Designing a nanobody against a THUMP-like domain

The target was a THUMP-like domain-containing protein from Actinomycetes, possibly a single domain of it. The site lay mainly on its strands, which offered nonpolar side chains and backbone hydrogen-bonding groups, bordered by loops and helices carrying arginines.

Target sequence: MAQREARLPWARRFVVTEAMPFNVKRLRAALRDRGVGRLTVKKRGVSIEPDQLRRQLRLKGDASATCVLTRAGSTQVALLVSGP

Starting nanobody, 125 residues: QVQLVESGGGLVQTGGSLRLSCAASGRVDGDLSIGWFRQAPGKEREFVSSISLTSGRTFYANSVKGRFTISRDNAKNTVYLQMNSLKAEDTAVYYCAAIVVYYDDEETTTVQFYWGQGTQVTVSS

Predicted starting complex, target first:
């Protein structure tokens, strides 16, 4: 079986529109600036609980967005993405 | 895939300035965020700054805010980090990173970091 890396050629690619160190205040500001009220949270290698995060963000707006939470070295990074 | 080459590191005195460059080549389908990270001796790699190639929005670690400025030159496919008022604690290997996110039909999300080889910045008193 090919490695997971080999599946990248056929995987759909998100557009990474913003990358920031994870911080609830920064993430809230970025999402509110974009009018986001519905947030899908995906995670890779972090223990942040998505429902708790959404409650902490207290978002207001009619737009939807996807946030991917991941880790790079000592930093938890939040990625805002667009796409399905 | 995408290839990143950092340059501009060196030895500088406290209070001095350096400009780092990150040249991106290969498959750069306009959908990347580019960031700078650094790794000091004995520490894990940490975020320094990022810029969205889509929106131009920038972010900075608190430790560098006001002293470092990230910018881009899309014509040269290059991202810069202007580092002013350098301090001894800025000594580190600085890495440029490109961040790509994929998912497949099973909603498996993969985050891929593409790292450069790094450029040494040394700040002496």
């Amino acid at each position: 079986m090919a490695q997971r890396e080999a599946r990248l050629p056929w995987a759909r690619r998100f557009v990474v529109t913003e990358a920031m160190p994870f911080n609830v205040k920064r993430l809230r500001a970025a999402l509110r600036d974009r009018g986001v009220g519905r947030l899908t949270v995906k995670k890779r290698g972090v223990s942040i609980e998505p429902d708790q995060l959404r409650r902490q963000l207290r978002l207001k707006g009619d737009a939807s967005a996807t946030c991917v939470l991941t880790r790079a070295g000592s930093t938890q990074v939040a990625l805002l993405v667009s796409g399905p | 895939q995408v290839q990143l080459v950092e340059s501009g590191g060196g030895l500088v005195q406290t209070g001095g300035s350096l400009r780092l460059s990150c040249a991106a080549s290969g498959r750069v389908d306009g959908d990347l965020s580019i960031g700078w990270f650094r790794q000091a001796p004995g520490k894990e790699r940490e975020f320094v700054s990022s810029i969205s190639l889509t929106s131009g929005r920038t972010f900075y670690a608190n430790s560098v805010k006001g002293r470092f400025t990230i910018s881009r030159d899309n014509a040269k496919n290059t991202v810069y980090l202007q580092m002013n008022s350098l301090k001894a604690e800025d000594t580190a290997v600085y890495y440029c990173a490109a961040i790509v996110v994929y998912y497949d039909d099973e909603e498996t999300t993969t985050v891929q970091f593409y790292w450069g080889q790094g450029t040494q910045v040394t700040v002496s008193s």

Every structure and outcome here came from prediction, and none from experiment. Residues are numbered sequentially along each chain, without an antibody numbering scheme. Each variant made swaps in the template, meaning the best binder up to that point.

1. Compared with the starting template, S55V, Y103F and T110Q together were predicted to bind better. In CDR3, Phe103 kept the tyrosine's backbone hydrogen bond to target Arg12 and its contact with Phe14, while its packing moved from Arg12 to Lys42. The binder's Glu107 also gained a salt bridge to that lysine. Positions 55 and 110 had little contact before or after. No swap could be credited individually, and all three entered the template.

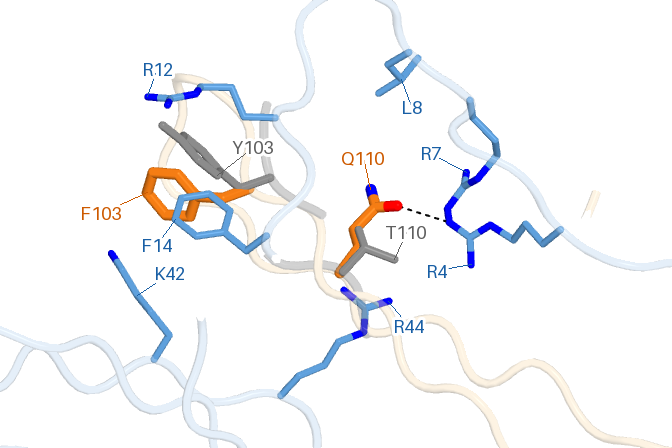
Y103F and T110Q near target Arg12, Phe14, Lys42 and Arg44, with old side chains gray, new ones orange and target residues blue. Dashes in these pictures mark polar contacts in a single prediction; the text follows the consensus of the predictions, so the two can differ.

2. Our model suggested that V101W severely hindered recognition of the target. Val101 in CDR3 had paired its backbone with target Phe14 and nestled against Val16, Val68 and Val81. The variant could not be placed reliably, probably because tryptophan was too large for that space.

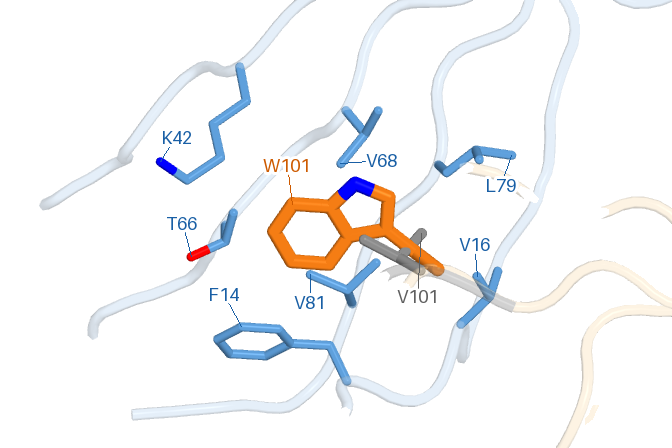
V101W among target Phe14, Val16, Val68 and Val81.

3. Predicted affinity increased following F103E. The pose shifted, and Glu103 retained the backbone bond and Phe14 contact while forming salt bridges with target Arg12 and Lys42. An acid plausibly suited these basic neighbors, even though the binder's Glu107 lost its own bridge to Lys42. The swap was carried forward.

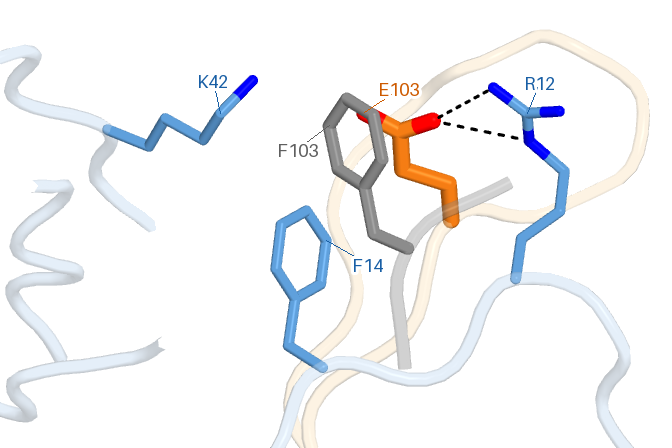
F103E beside target Arg12, Phe14 and Lys42.

4. With R27F, S52Q and F113N, modelled binding came out far weaker than for the template. Arg27 in CDR1 had only grazed the target, but Ser52 in CDR2 had hydrogen-bonded to the backbone of target Thr17, and Phe113 in CDR3 had covered Thr70 and Ala72. No dependable pose emerged, and the cause could not be traced to one swap.

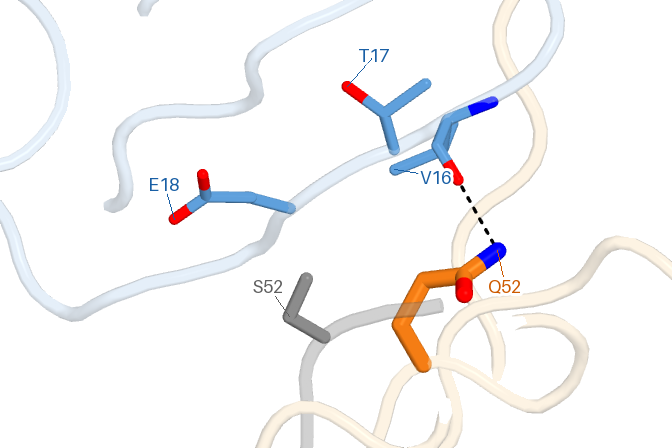
S52Q near target Val16, Thr17 and Glu18.

5. Against the template, T109E was a worse binder in the prediction. Thr109 in CDR3 had hydrogen-bonded to target Lys42 and rested on Val68. Glutamate lost both interactions and formed no salt bridge, despite still touching the lysine. Threonine's hydroxyl and methyl seemed a better match for this mixed polar and nonpolar spot.

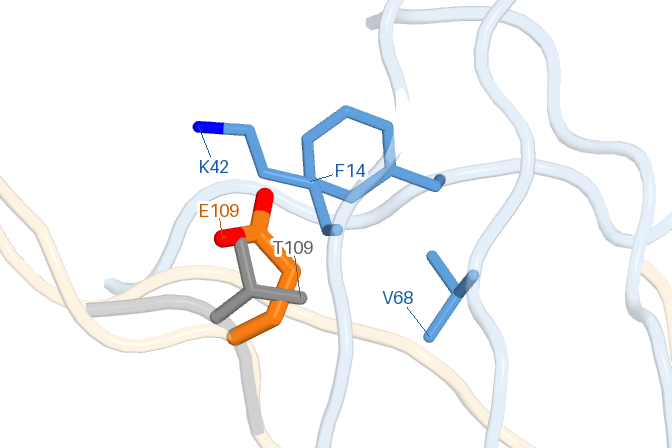
T109E with target Phe14, Lys42 and Val68.

6. The model indicated that V28Q, F59Y and E103P together left recognition about unchanged. Tyr59 in CDR2 kept the phenylalanine's contact with target Met20 and added a hydrogen bond to Glu18. Pro103, lacking both charge and an amide hydrogen, lost the salt bridges and backbone bond but reached target Pro84. Gln28 merely brushed the target. Gains and losses may have cancelled, and the template stayed.

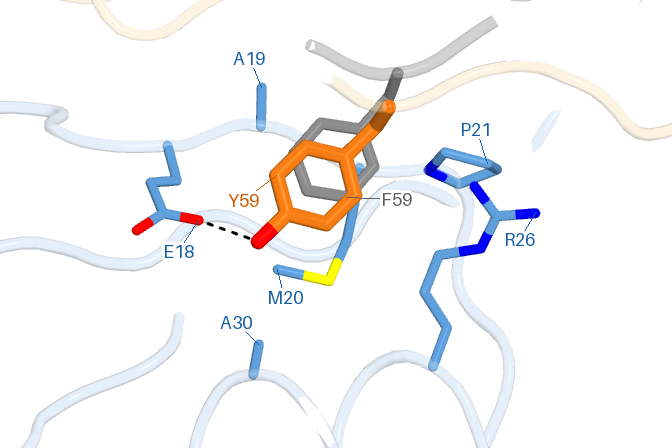
F59Y near target Glu18, Met20, Pro21 and Arg26.

7. Computed affinity dropped sharply following D29Q, I99L and V101Y. In CDR1, Gln29 gave up the aspartate's salt bridge to target Arg13, while Leu99 in CDR3 still touched target Leu79. Tyr101 hydrogen-bonded to target Lys42 but left Val16, and the binder's Thr109 lost its packing on Lys42 and Val68. Crowding by the ring was one possible cause, though the other swaps could also have contributed.

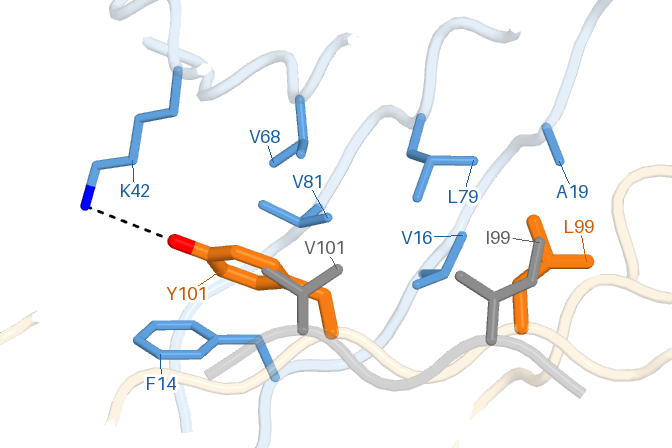
V101Y and I99L with target Val16, Lys42, Val68 and Leu79.

8. With S33A, binding was predicted to be stronger than for the template. This CDR1 position lost its hydrogen bond to the backbone of target Val16 but still packed on that residue, and the binder's Asp31 now paired with Val16 backbone to backbone. Removing the hydroxyl may have let the loop settle against the strand. Ala33 joined the template.

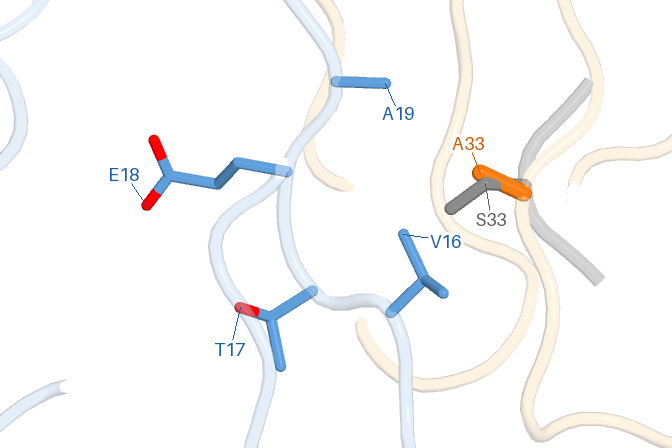
S33A alongside target Val16, Thr17, Glu18 and Ala19.

9. Y102M was about equivalent to the template in computed binding. Tyr102 in CDR3 had leaned on target Pro9 and Arg13, whereas methionine made only glancing contacts. The binder's Gln1 and Arg27 picked up contacts with Arg13, perhaps compensating. The ring appeared dispensable, but the swap was not adopted.

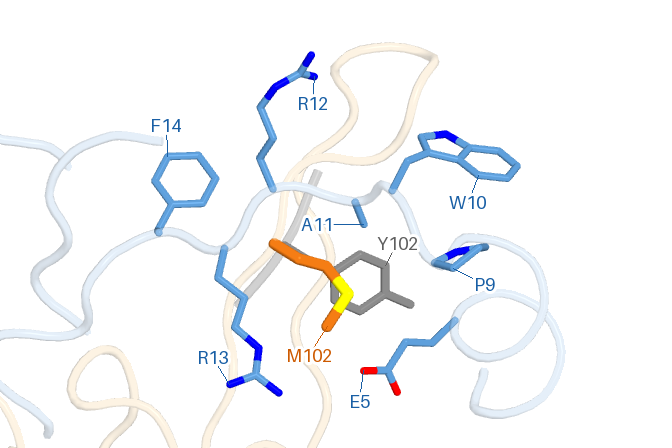
Y102M near target Pro9, Arg12 and Arg13.

10. According to the model, S50R, F59I and F113H greatly impaired recognition. Ser50 in CDR2 had hydrogen-bonded to the backbone of target Ala19, Phe59 had lain on Glu18 and Met20, and Phe113 on Thr70 and Ala72. The variant had no trustworthy pose. Arginine may not have fitted where serine did, but the altered rings were equally possible causes.

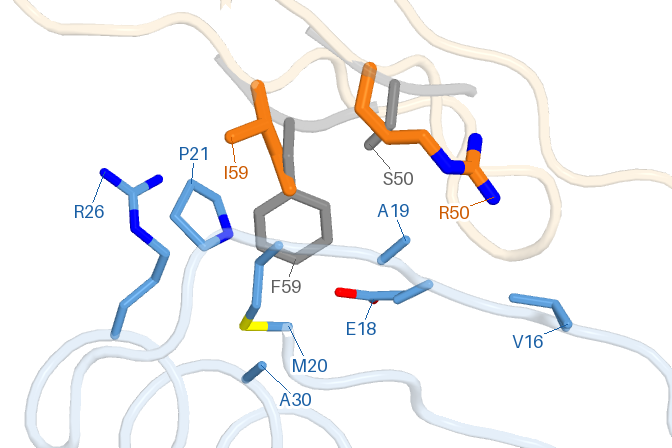
F59I and S50R near target Glu18, Ala19 and Met20.

11. Expected affinity fell steeply following R57Y, E103W and F113R. Tyr57 in CDR2 lost the arginine's salt bridges to target Glu18 and Asp33, and Trp103 lost the glutamate's bridge to target Arg12. Arg113 exchanged packing on target Thr70 for hydrogen bonds to Thr70 and the Arg71 backbone. The new bonds apparently did not offset the combined losses.

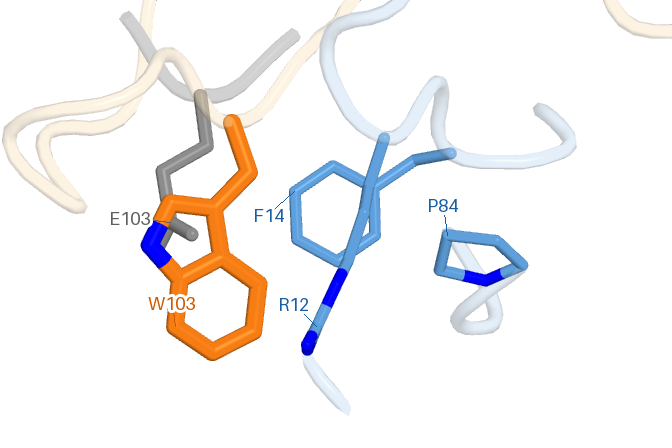
E103W with target Arg12, Phe14 and Pro84.

12. With A33R, Y102L and F113M, predicted binding came out much weaker. Arg33 no longer rested on target Val16, Leu102 kept Arg13 but not Pro9, and Met113 kept Ala72 but not Thr70. The pose shifted, and the binder's Asp31 and Ser52 lost their bonds to the Val16 backbone. A long side chain at 33 may have pried this region apart, although it was not tested alone.

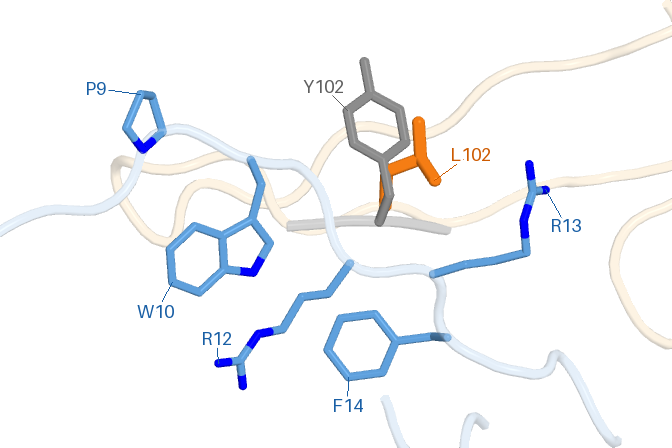
Y102L near target Pro9, Arg12 and Arg13.

13. L32F, V100L and D105S were together modelled as better than the template. In CDR3, Ser105 packed on target Trp10, where aspartate had made no lasting contact, and Leu100 lay on Arg13 as valine had. Phe32 in CDR1, like the leucine, only skimmed the target. The Trp10 contact may have helped, but no swap was isolated, and all three were carried forward.

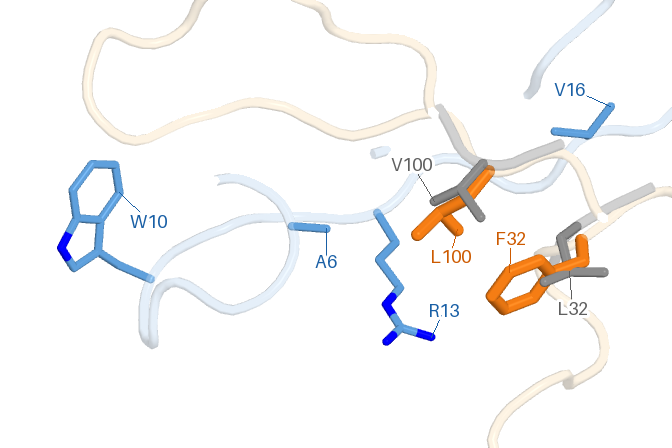
V100L and L32F near target Trp10, Arg13 and Val16.

14. The model suggested that T109D strongly hindered recognition. Thr109 had packed on target Phe14, Lys42 and Val68 and hydrogen-bonded to Lys42 and Arg44, whereas aspartate scarcely reached Arg44. As with glutamate, nearby positive charges did not seem to make an acid suitable for this partly nonpolar spot.

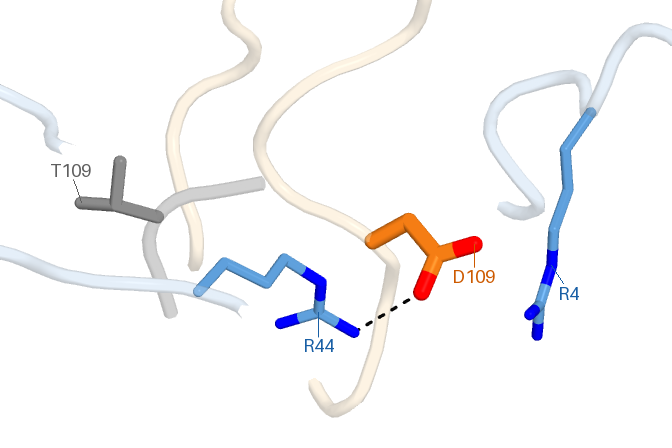
T109D near target Arg4 and Arg44, with the old binder laid onto the new pose.

15. Predicted affinity decreased greatly following I99L alone. Both isomers packed on target Leu79, and the only loss was the hydrogen bond from the binder's Thr109 to target Lys42. The contacts did not explain so large an effect. Isoleucine's branching near the backbone may have helped shape CDR3.

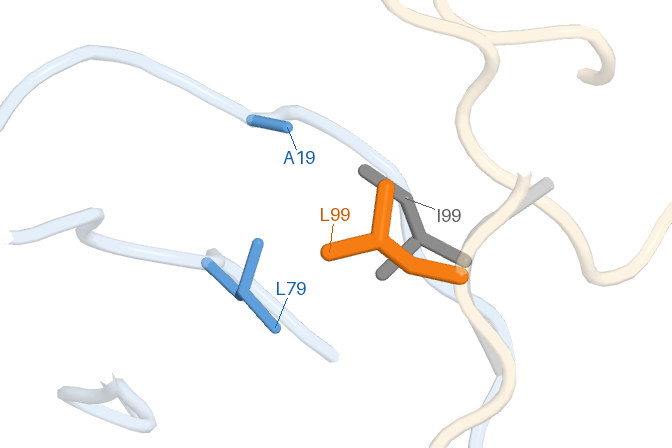
I99L beside target Ala19 and Leu79.

16. With T54I, computed binding came out about equal to that of the template. Ile54 in CDR2 kept the threonine's contact with target Val15 and added Thr17. The extra nonpolar contact brought no clear benefit, so threonine stayed.

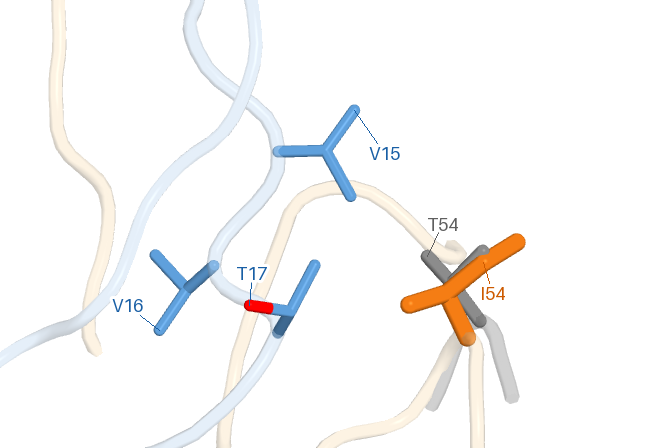
T54I beside target Val15, Val16 and Thr17.

17. Y102L on its own was predicted to match the template roughly. Leucine kept the tyrosine's contact with target Arg13 but lost Ala6 and Ala11, while the binder's Ser105 gained a hydrogen bond to target Trp10. This suggested that the swap had not driven the drop in variant 12. Tyrosine was retained.

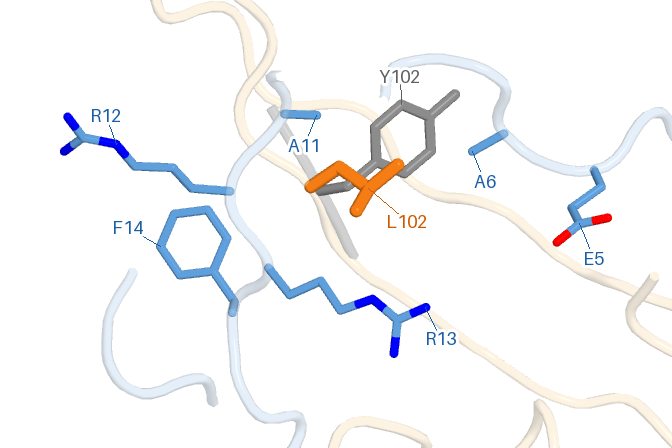
Y102L near target Ala6, Ala11 and Arg13.

18. In the model, F113E badly disrupted recognition. Phe113 had covered target Thr70 and Ala72, and with glutamate no reliable pose remained. A charge was probably a poor substitute for a ring on this uncharged patch, consistent with the large drop in every variant that replaced Phe113.

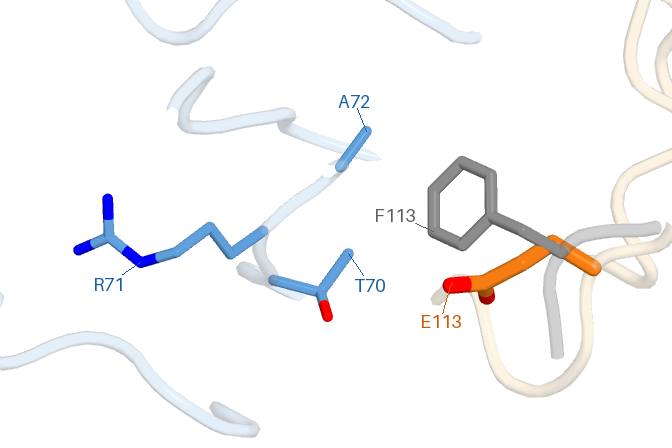
F113E near target Thr70, Arg71 and Ala72, with the variant laid onto the earlier design's pose.

19. Modelled affinity fell markedly following F59R, I99A and Y114D. Arg59 formed a salt bridge with target Glu18 but lost the ring's packing on Pro21 and Arg26, and put a like charge beside the latter. The binder's Tyr60 and Asn62 also lost their hydrogen bonds to that arginine. Ala99 hardly reached target Leu79, and position 114 in CDR3 had little contact either way. Repulsion and lost packing may both have contributed.

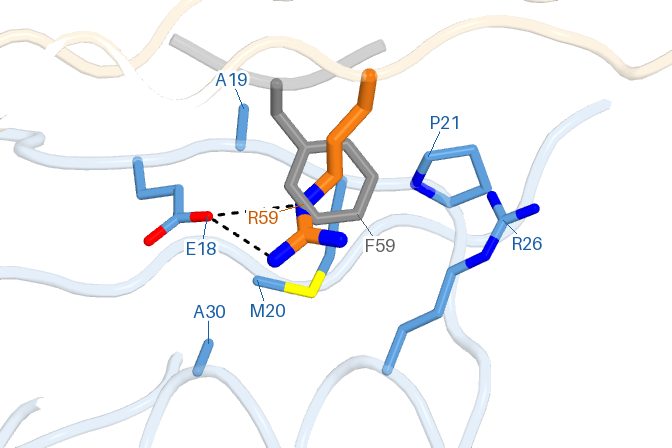
F59R with target Glu18, Met20, Pro21 and Arg26.

The best design was variant 13, which carried L32F, S33A, S55V, V100L, Y103E, D105S and T110Q. It was predicted to bind far better than the starting nanobody, with a confidently modelled interface.

Final sequence: QVQLVESGGGLVQTGGSLRLSCAASGRVDGDFAIGWFRQAPGKEREFVSSISLTVGRTFYANSVKGRFTISRDNAKNTVYLQMNSLKAEDTAVYYCAAILVYEDSEETTQVQFYWGQGTQVTVSS

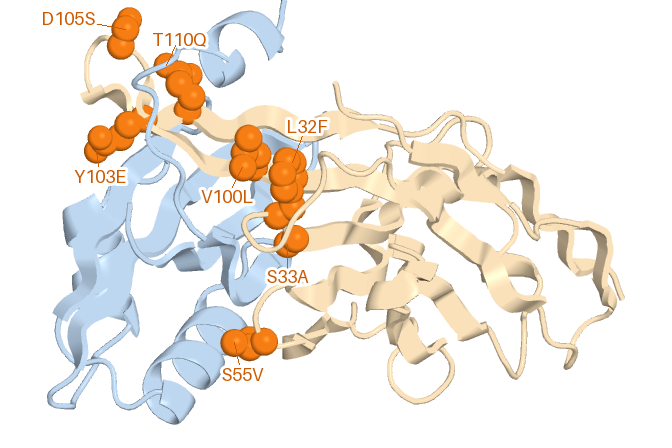
The final complex, with the target pale blue, the binder pale orange and side chains that differ from the start as orange spheres.

For this target, the predictions favored a closely fitted CDR3 on the nonpolar strand surface. That meant Ile99 on target Leu79, a compact Val101 against Phe14, Val16 and Val81, Thr109 at Lys42 and Val68, and the Phe113 ring over Thr70 and Ala72. They also favored a small Ala33 on target Val16. Glutamate was preferred to phenylalanine at binder position 103, near the basic loop, although its salt bridges were absent from the final model.

The final interface also used the binder's Asp29 and Asp31 to pair with target Arg13, Ser50 and Ser52 to bond to the strand backbone, and Phe59 to cover Met20 and Pro21. None of these was varied alone, so their requirements were less certain. Binder positions 54 and 102 tolerated the nonpolar replacements tried, without gain.

The predictions argued against bulky rings at 101, acids at 109 or 113, and even leucine at 99. More tentatively, they disfavored arginine at 33, 50 or 59.